# Substitutions in a minibinder against a LeuA allosteric domain protein

The target was the 2-isopropylmalate synthase LeuA allosteric (dimerisation) domain-containing protein from a Gemmatimonadota bacterium.

Target sequence: MNKNPQGSFAISVRLANEDRSIGAEREAAGTGEDSLEVPANTALGVIQQFLRAGREDGPSVVLRFLSARRLRHPQHDTVVVLVEAVVRGRQIPLTGAASVSDGVERTSILAMLQATNAFVASSLV

Starting binder: DERLERAFEEALEEARRRGYPLLVVLQVVIRDEDDPDTFLDVFAYILGPDGVFEEVPLPGVVTERERERERERQ

A model of the two together, with the target as the first chain:
């Protein structure tokens, strides 16, 4: 629930397990689509680096951000992110969504985590 | 920041106790014109066995929102 209309915000995202810790930080104006896309893209970048850190030779997955949107439904306020995974030349569409709670910046990160969770989980085995 | 580092380590231990292999920590700072660090929100998530991220409390960290809520209750 970040409702400060002062314009700017900073976001920090880190993915870690016992072996790896990958993080990134971003600042943004905090208006319009930036309050969705900057947090979502920051999370995606960390996820991409986390997946690469778990591999020795050649990338097997490339993740591309497509969009983030907020859907304001009377009973549900939702952030949806769209991502494209490229695996050996094949393009796989990924979608993630989360109900808005405690601010849209947090929510867009959660939606990104959901969109990519299968790739993250598979990288841990 | 030593408070965040301790909270991170405590969250990793919680993920280990639950048998979950991944921790995600995110931090949102909302800047105030008069005080650029007035609001700091920190959230932690672990990747559960079904591939879904679950939020975990960070017992060593109190956000500014939690401090405000506590003051309002008194």
């Amino acid at each position: 629930m970040n409702k400060n209309p002062q314009g700017s915000f900073a976001i920090s995202v880190r993915l870690a397990n016992e072996d790896r810790s990958i993080g990134a930080e971003r600042e943004a104006a905090g208006t319009g689509e930036d309050s969705l896309e900057v947090p979502a893209n920051t999370a995606l970048g960390v996820i991409q680096q986390f997946l690469r850190a778990g591999r020795e030779d050649g990338p097997s997955v490339v993740l591309r951000f497509l969009s983030a949107r907020r859907l304001r439904h009377p009973q549900h306020d939702t952030v949806v992110v769209l991502v494209e995974a490229v695996v050996r030349g094949r393009q796989i569409p990924l979608t993630g969504a989360a109900s808005v709670s405690d601010g849209v910046e947090r929510t867009s990160i959660l939606a990104m985590l959901q969109a990519t969770n299968a790739f993250v989980a598979s990288s841990l085995v | 920041d030593e408070r965040l580092e301790r909270a991170f380590e405590e969250a990793l231990e919680e993920a280990r106790r639950r048998g979950y292999p991944l921790l995600v920590v995110l931090q949102v700072v909302i800047r105030d014109e008069d005080d650029p660090d007035t609001f700091l929100d920190v959230f932690a998530y672990i990747l559960g066995p079904d591939g879904v991220f679950e939020e975990v409390p960070l017992p060593g960290v109190v956000t500014e929102r939690e401090r405000e809520r506590e003051r309002e209750r008194q």

Every structure and binding outcome here was computed, not measured.

## Lysine in place of Glu33

With lysine swapped in for Glu33, the binder ended up with about the same predicted affinity. This loop glutamate had rested against target Gln6, whereas lysine only grazed target Gly7. Reversing the charge seemed to matter little, and the starting binder remained the working design.

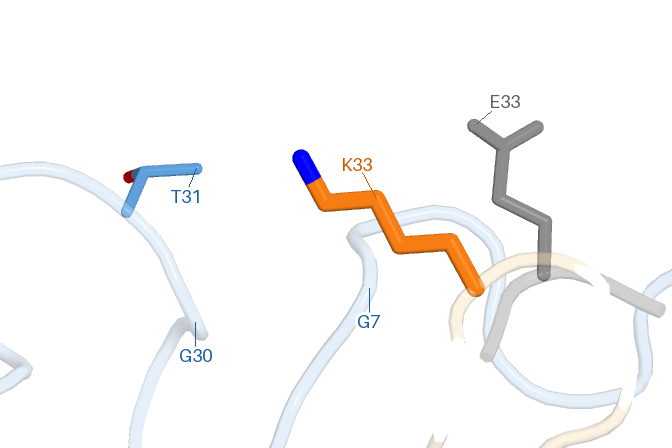
Lysine (orange) in place of Glu33 (gray), with target Gly7, Gly30 and Thr31 (blue) and the old binder overlaid on the new pose. Only one of the repeated predictions is pictured each time, with dashes for its possible hydrogen bonds; the text counts only contacts that most of the models share.

## Leucine in place of Ile30

In silico, leucine in place of Ile30 did not appreciably alter affinity. From the binder's first strand, isoleucine had brushed target Asn2 and Phe9. Its isomer reached target Asn4, Ser8, Phe9 and Glu105, but just as lightly.

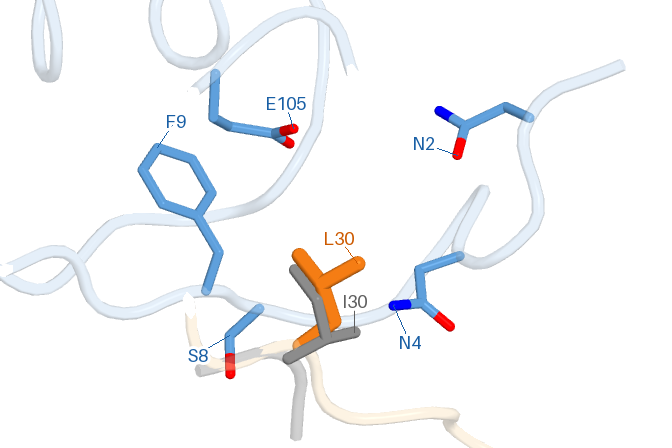
Leucine in place of Ile30, with target Asn2, Asn4, Ser8, Phe9 and Glu105.

## Serine in place of Val28

Serine in place of Val28 left predicted binding essentially unchanged. The first-strand valine had packed against target Ile11, while the smaller, polar serine only skimmed Ala10 and Ile11. That hydrophobic contact was apparently dispensable in this pose.

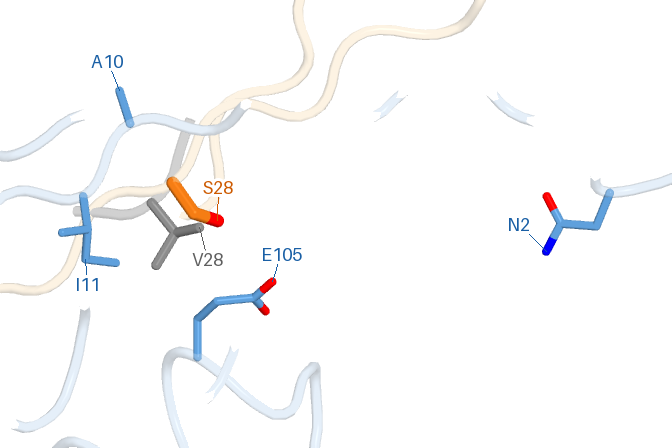
Serine in place of Val28, with target Asn2, Ala10, Ile11 and Glu105.

## Proline in place of Leu26, aspartate in place of Phe53

For the mutant with proline in place of Leu26 and aspartate in place of Phe53, predicted binding deteriorated sharply. Leu26, on the first strand, had leaned on target Ile109, and Phe53, on the third, on target Leu113 and Asn117.

No reliable pose emerged, so any explanation rests on chemistry. Proline lacks a backbone NH and can distort a strand, while aspartate would bring a charge against a partly hydrophobic helix face. Either could have done the damage, and both were dropped.

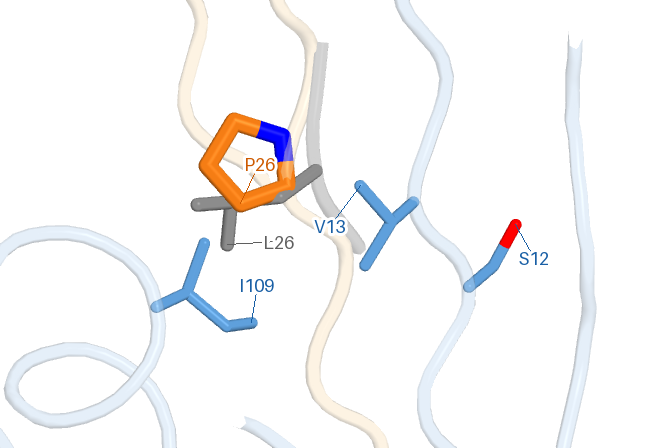
Proline in place of Leu26, with target Ser12, Val13 and Ile109.

## Leucine in place of Ile30, asparagine in place of Phe39

Swapping in leucine for Ile30 and asparagine for Phe39 gave a mutant predicted to bind like the working design. Leucine lightly touched target Phe9 and Glu105. Binder loop position 39 had no lasting target contact before or after, which may explain why it accepted a polar residue.

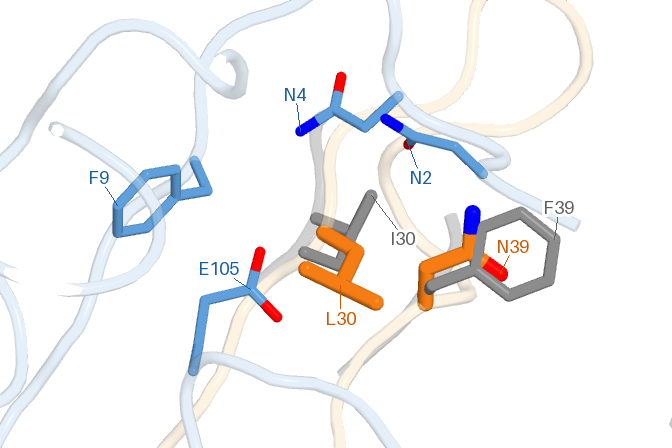
Leucine in place of Ile30 and asparagine in place of Phe39, with target Asn2, Asn4, Phe9 and Glu105.

## Phenylalanine in place of Leu12 and Leu22

In the model, phenylalanine in place of both Leu12 and Leu22 made little difference to affinity. In the binder's first helix, Phe12 kept the contact with target Asn17 and added Ala16. Binder loop residue 22 moved from target Ala16 and Phe50 to Asn17 and Glu18.

The first strand also slid by one residue: backbone hydrogen bonds to target Ala16 and Ser12 passed from binder Leu23 and Gln27 to Val24 and Val28. This pairing seemed no better than the old one.

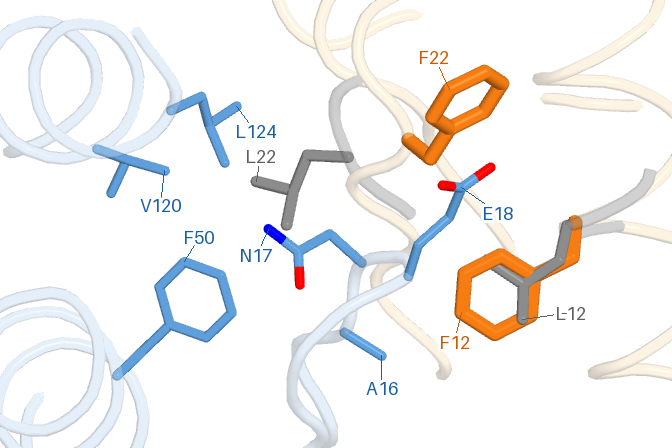
Phenylalanine in place of Leu12 and Leu22, with target Ala16, Asn17, Glu18 and Phe50.

## Arginine in place of Glu33

Arginine in place of Glu33 left computed binding about where it was. The loop residue lost its contact with target Gln6 and the pose shifted. Binder Leu23 gave up its backbone bond to target Ala16, but binder Leu23, Val25 and Gln27 gained packing against target Leu15, Leu113 and Ile109, perhaps in compensation.

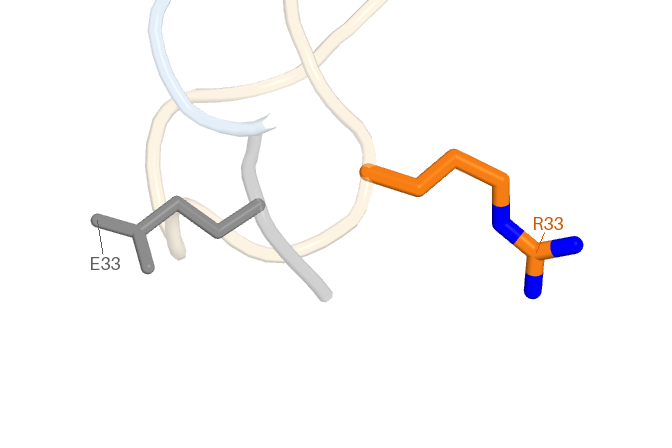
Arginine in place of Glu33, with the old binder overlaid on the new pose.

## Leucine in place of Phe43

For the mutant with leucine in place of Phe43, predicted binding weakened. The second-strand ring had lain against target Asp102 and Arg106, while leucine reached only Arg106. That arginine also lost its hydrogen bond with binder Tyr45 and its salt bridge with binder Glu55, and binder Arg65 stopped packing against target Asp102. The ring may have organized this patch in the starting pose, and Phe43 stayed.

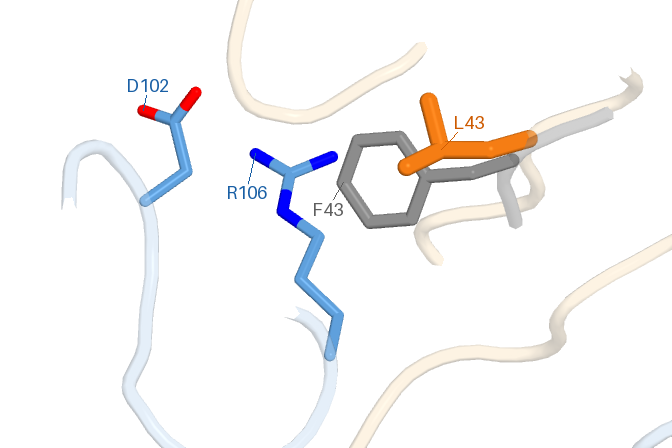
Leucine in place of Phe43, with target Asp102 and Arg106.

## Tyrosine in place of Arg31, serine in place of Glu33

With tyrosine in place of Arg31 and serine in place of Glu33, the binder ended up with similar predicted affinity. First-strand position 31 traded a salt bridge to target Glu27 for packing against target Phe9, possibly an even exchange. Serine found no stable partner.

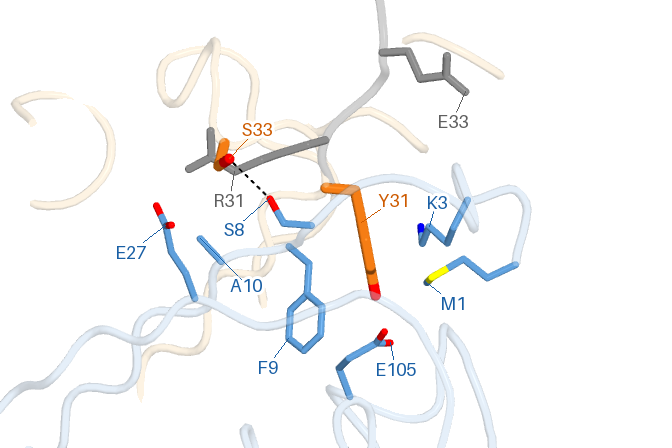
Tyrosine in place of Arg31 and serine in place of Glu33, with target Ser8, Phe9, Ala10 and Glu27.

## Glycine in place of Glu33, lysine in place of Arg65

In silico, glycine in place of Glu33 and lysine in place of Arg65 hardly affected affinity. Glycine lost the contact with target Gln6, and binder Phe53 left target Asn117. Lysine, in the second helix, preserved the positive charge and the salt bridge to target Asp102.

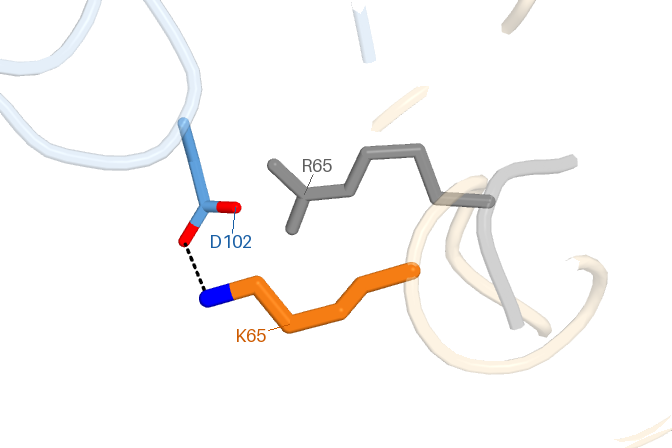
Lysine in place of Arg65, with target Asp102 and the old binder overlaid on the new pose.

## Glutamate in place of Val52

Glutamate in place of Val52 left modelled binding much the same. Both side chains merely grazed target Asn117 from the third strand, suggesting a peripheral site with room for a charge. Binder Phe53 again lost its packing against that asparagine without evident cost.

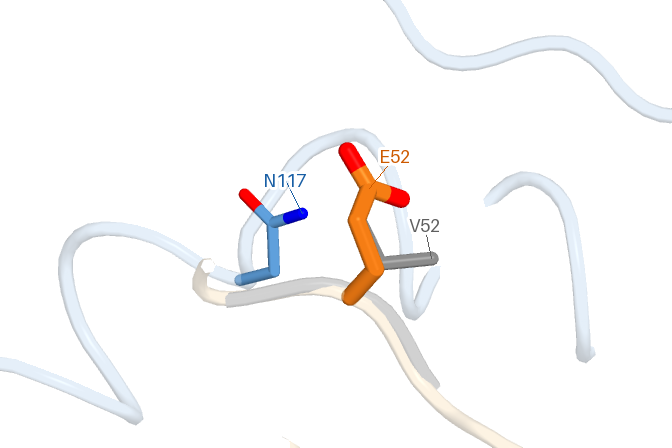
Glutamate in place of Val52, with target Asn117.

## Glutamate in place of Gln27, isoleucine in place of Phe53

For the mutant with glutamate in place of Gln27 and isoleucine in place of Phe53, predicted binding held steady. Glutamate kept the backbone bond to target Ser12 and also packed against it. Isoleucine stayed on target Leu113 and exchanged Asn117 for Gln114, while binder Leu47 moved from target Ala121 to Asn117. A hydrophobic side chain without a ring apparently sufficed at binder position 53.

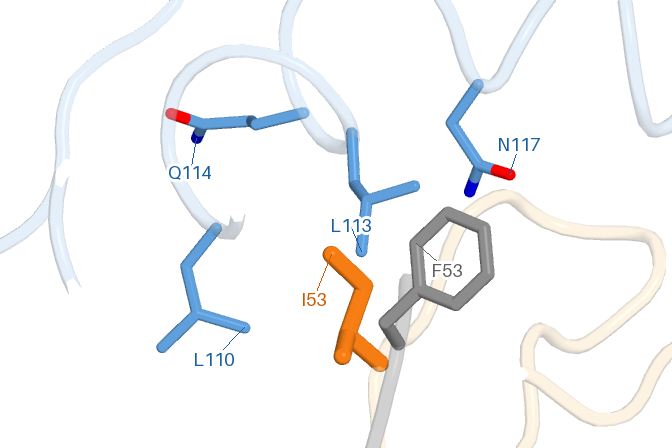
Isoleucine in place of Phe53, with target Leu110, Leu113, Gln114 and Asn117.

## Histidine in place of Arg31

Swapping in histidine for Arg31 produced a binder expected to match the working design. A backbone hydrogen bond to target Ser8 replaced the salt bridge to target Glu27. Binder Phe53 and Glu55 lost their contacts with target Asn117 and Arg106, respectively, so neither seemed essential.

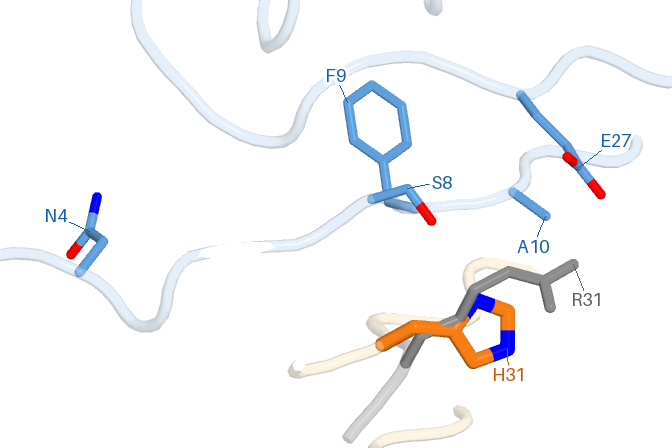
Histidine in place of Arg31, with target Ser8, Phe9, Ala10 and Glu27.

## Arginine in place of Leu12, methionine in place of Arg65

Computed affinity barely moved with arginine in place of Leu12 and methionine in place of Arg65. Position 12 exchanged packing against target Asn17 for a salt bridge to target Glu18, while methionine let go of target Asp102. The bridge gained may have offset the one lost. The working design was still the starting binder.

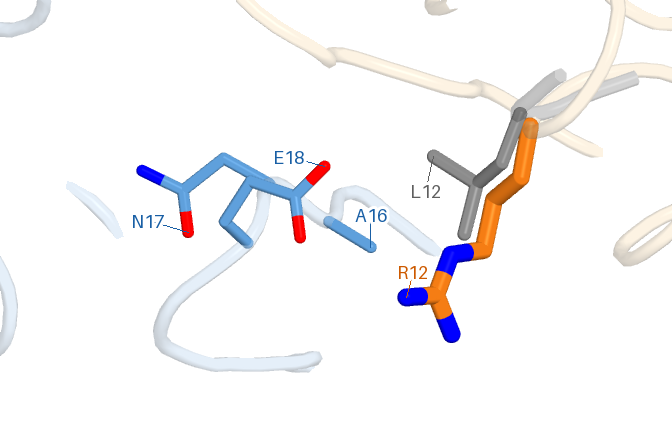
Arginine in place of Leu12, with target Ala16, Asn17 and Glu18.

## Asparagine in place of Leu22

Asparagine in place of Leu22 greatly strengthened predicted binding. The loop leucine had sat against target Ala16 and Phe50, whereas asparagine lay against target Leu124, taking over from binder Pro21.

The first strand shifted by two residues. Binder Val25 replaced Leu23 as the backbone partner of target Ala16, and binder Gln27 now paired with target Arg14. Binder Val24 gained packing against target Phe50, and binder Leu26 against target Leu15.

Because side chains alternate along a strand, a two-residue shift keeps the same face toward the target. Removing the leucine may have freed the strand to find a better fit, though asparagine's own contact does not explain the gain. This mutant became the working design.

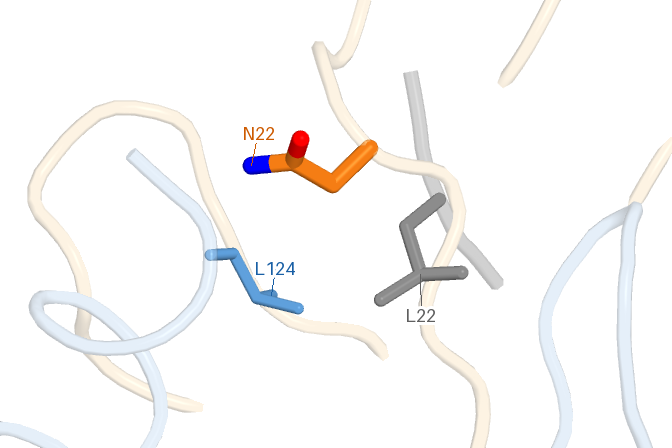
Asparagine in place of Leu22, with target Leu124 and the old binder overlaid on the new pose.

## Arginine in place of Leu12, methionine in place of Gln27

For the mutant with arginine in place of Leu12 and methionine in place of Gln27, predicted binding improved. Leu12 had no lasting target contact in the new pose, while arginine just reached target Asn17 and Glu18, where its charge may have helped. Methionine kept the backbone bond to target Arg14 but lost glutamine's additional hydrogen bond to it, and binder Val24 came off target Leu15 and Phe50.

These contacts did not account for the gain, and neither substitution could be credited alone. Both entered the working design.

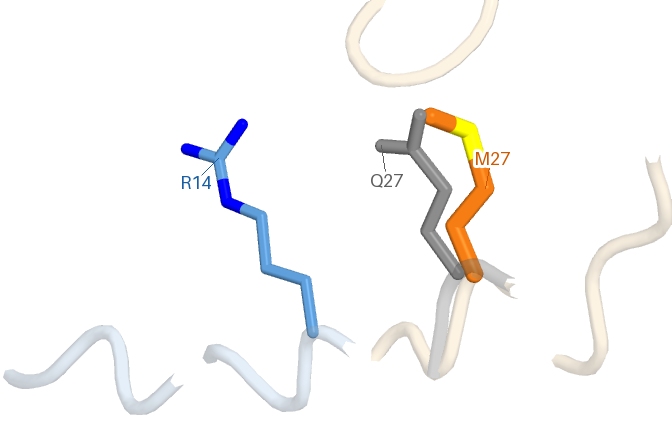
Methionine in place of Gln27, with target Arg14.

## Leucine in place of Phe43, revisited

With leucine swapped in for Phe43, the binder ended up about level with the working design in predicted affinity. Leucine kept the contact with target Arg106 but lost Ile109, while binder Phe53 gained target Val120. This substitution had hurt earlier, so the ring's value probably depended on the pose. Phe43 was retained.

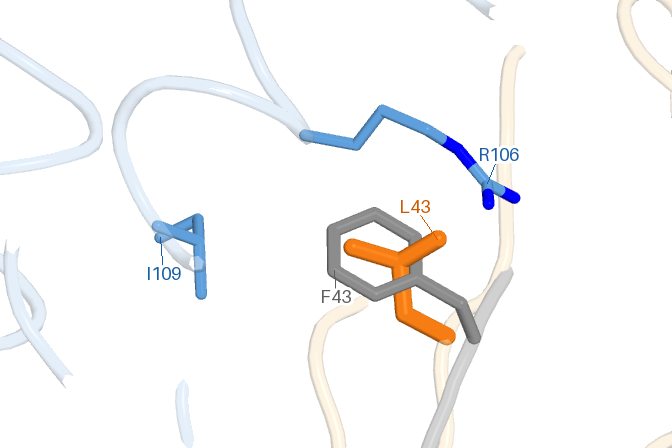
Leucine in place of Phe43, with target Arg106 and Ile109.

## What the predictions favored

The best design overall carried arginine in place of Leu12, asparagine in place of Leu22 and methionine in place of Gln27. It was predicted to bind far better than the start, with a confidently modelled interface.

Final binder: DERLERAFEEAREEARRRGYPNLVVLMVVIRDEDDPDTFLDVFAYILGPDGVFEEVPLPGVVTERERERERERQ

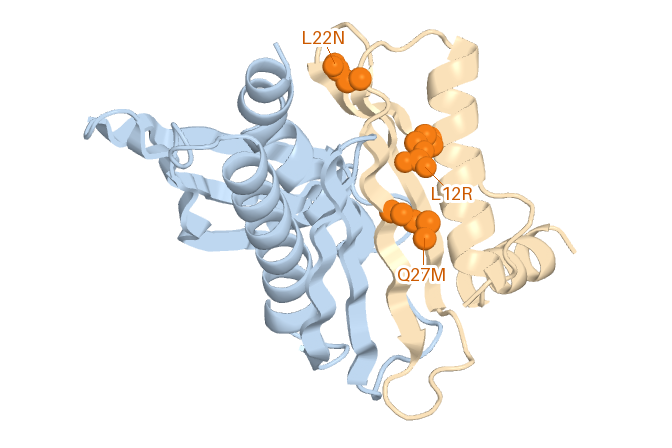
The final complex, with the target pale blue, the binder pale orange and the substituted side chains as orange spheres.

The predictions favored a binder strand whose Val25, Met27, Val29, Arg31 and Glu33 paired through the backbone with target Ala16, Arg14, Ser12, Ala10 and Ser8. This register came with asparagine at binder position 22, rather than leucine or phenylalanine, and binder Arg12 and Met27 together added a further predicted gain.

Hydrophobic side chains supported the pairing. Binder Leu26, Val28 and Ile30 covered target Phe9, Ile11, Val13 and Leu15, while binder Phe43, Tyr45 and Phe53 met target Ile109, Leu110 and Leu113. Complementary charges surrounded them: binder Asp41 and Glu55 faced target Arg106, binder Glu5 faced target Arg14, and binder Arg16, Arg31 and Arg69 faced target Glu18, Glu25 and Asp102.

The predictions argued against combining proline at binder position 26 with aspartate at 53, and against shrinking Phe43 in the starting pose. Substitutions at binder positions 28, 30, 31, 33, 39, 52 and 65 made little difference, but were tried only before Asn22 arrived, so that tolerance may not carry over to the favored register.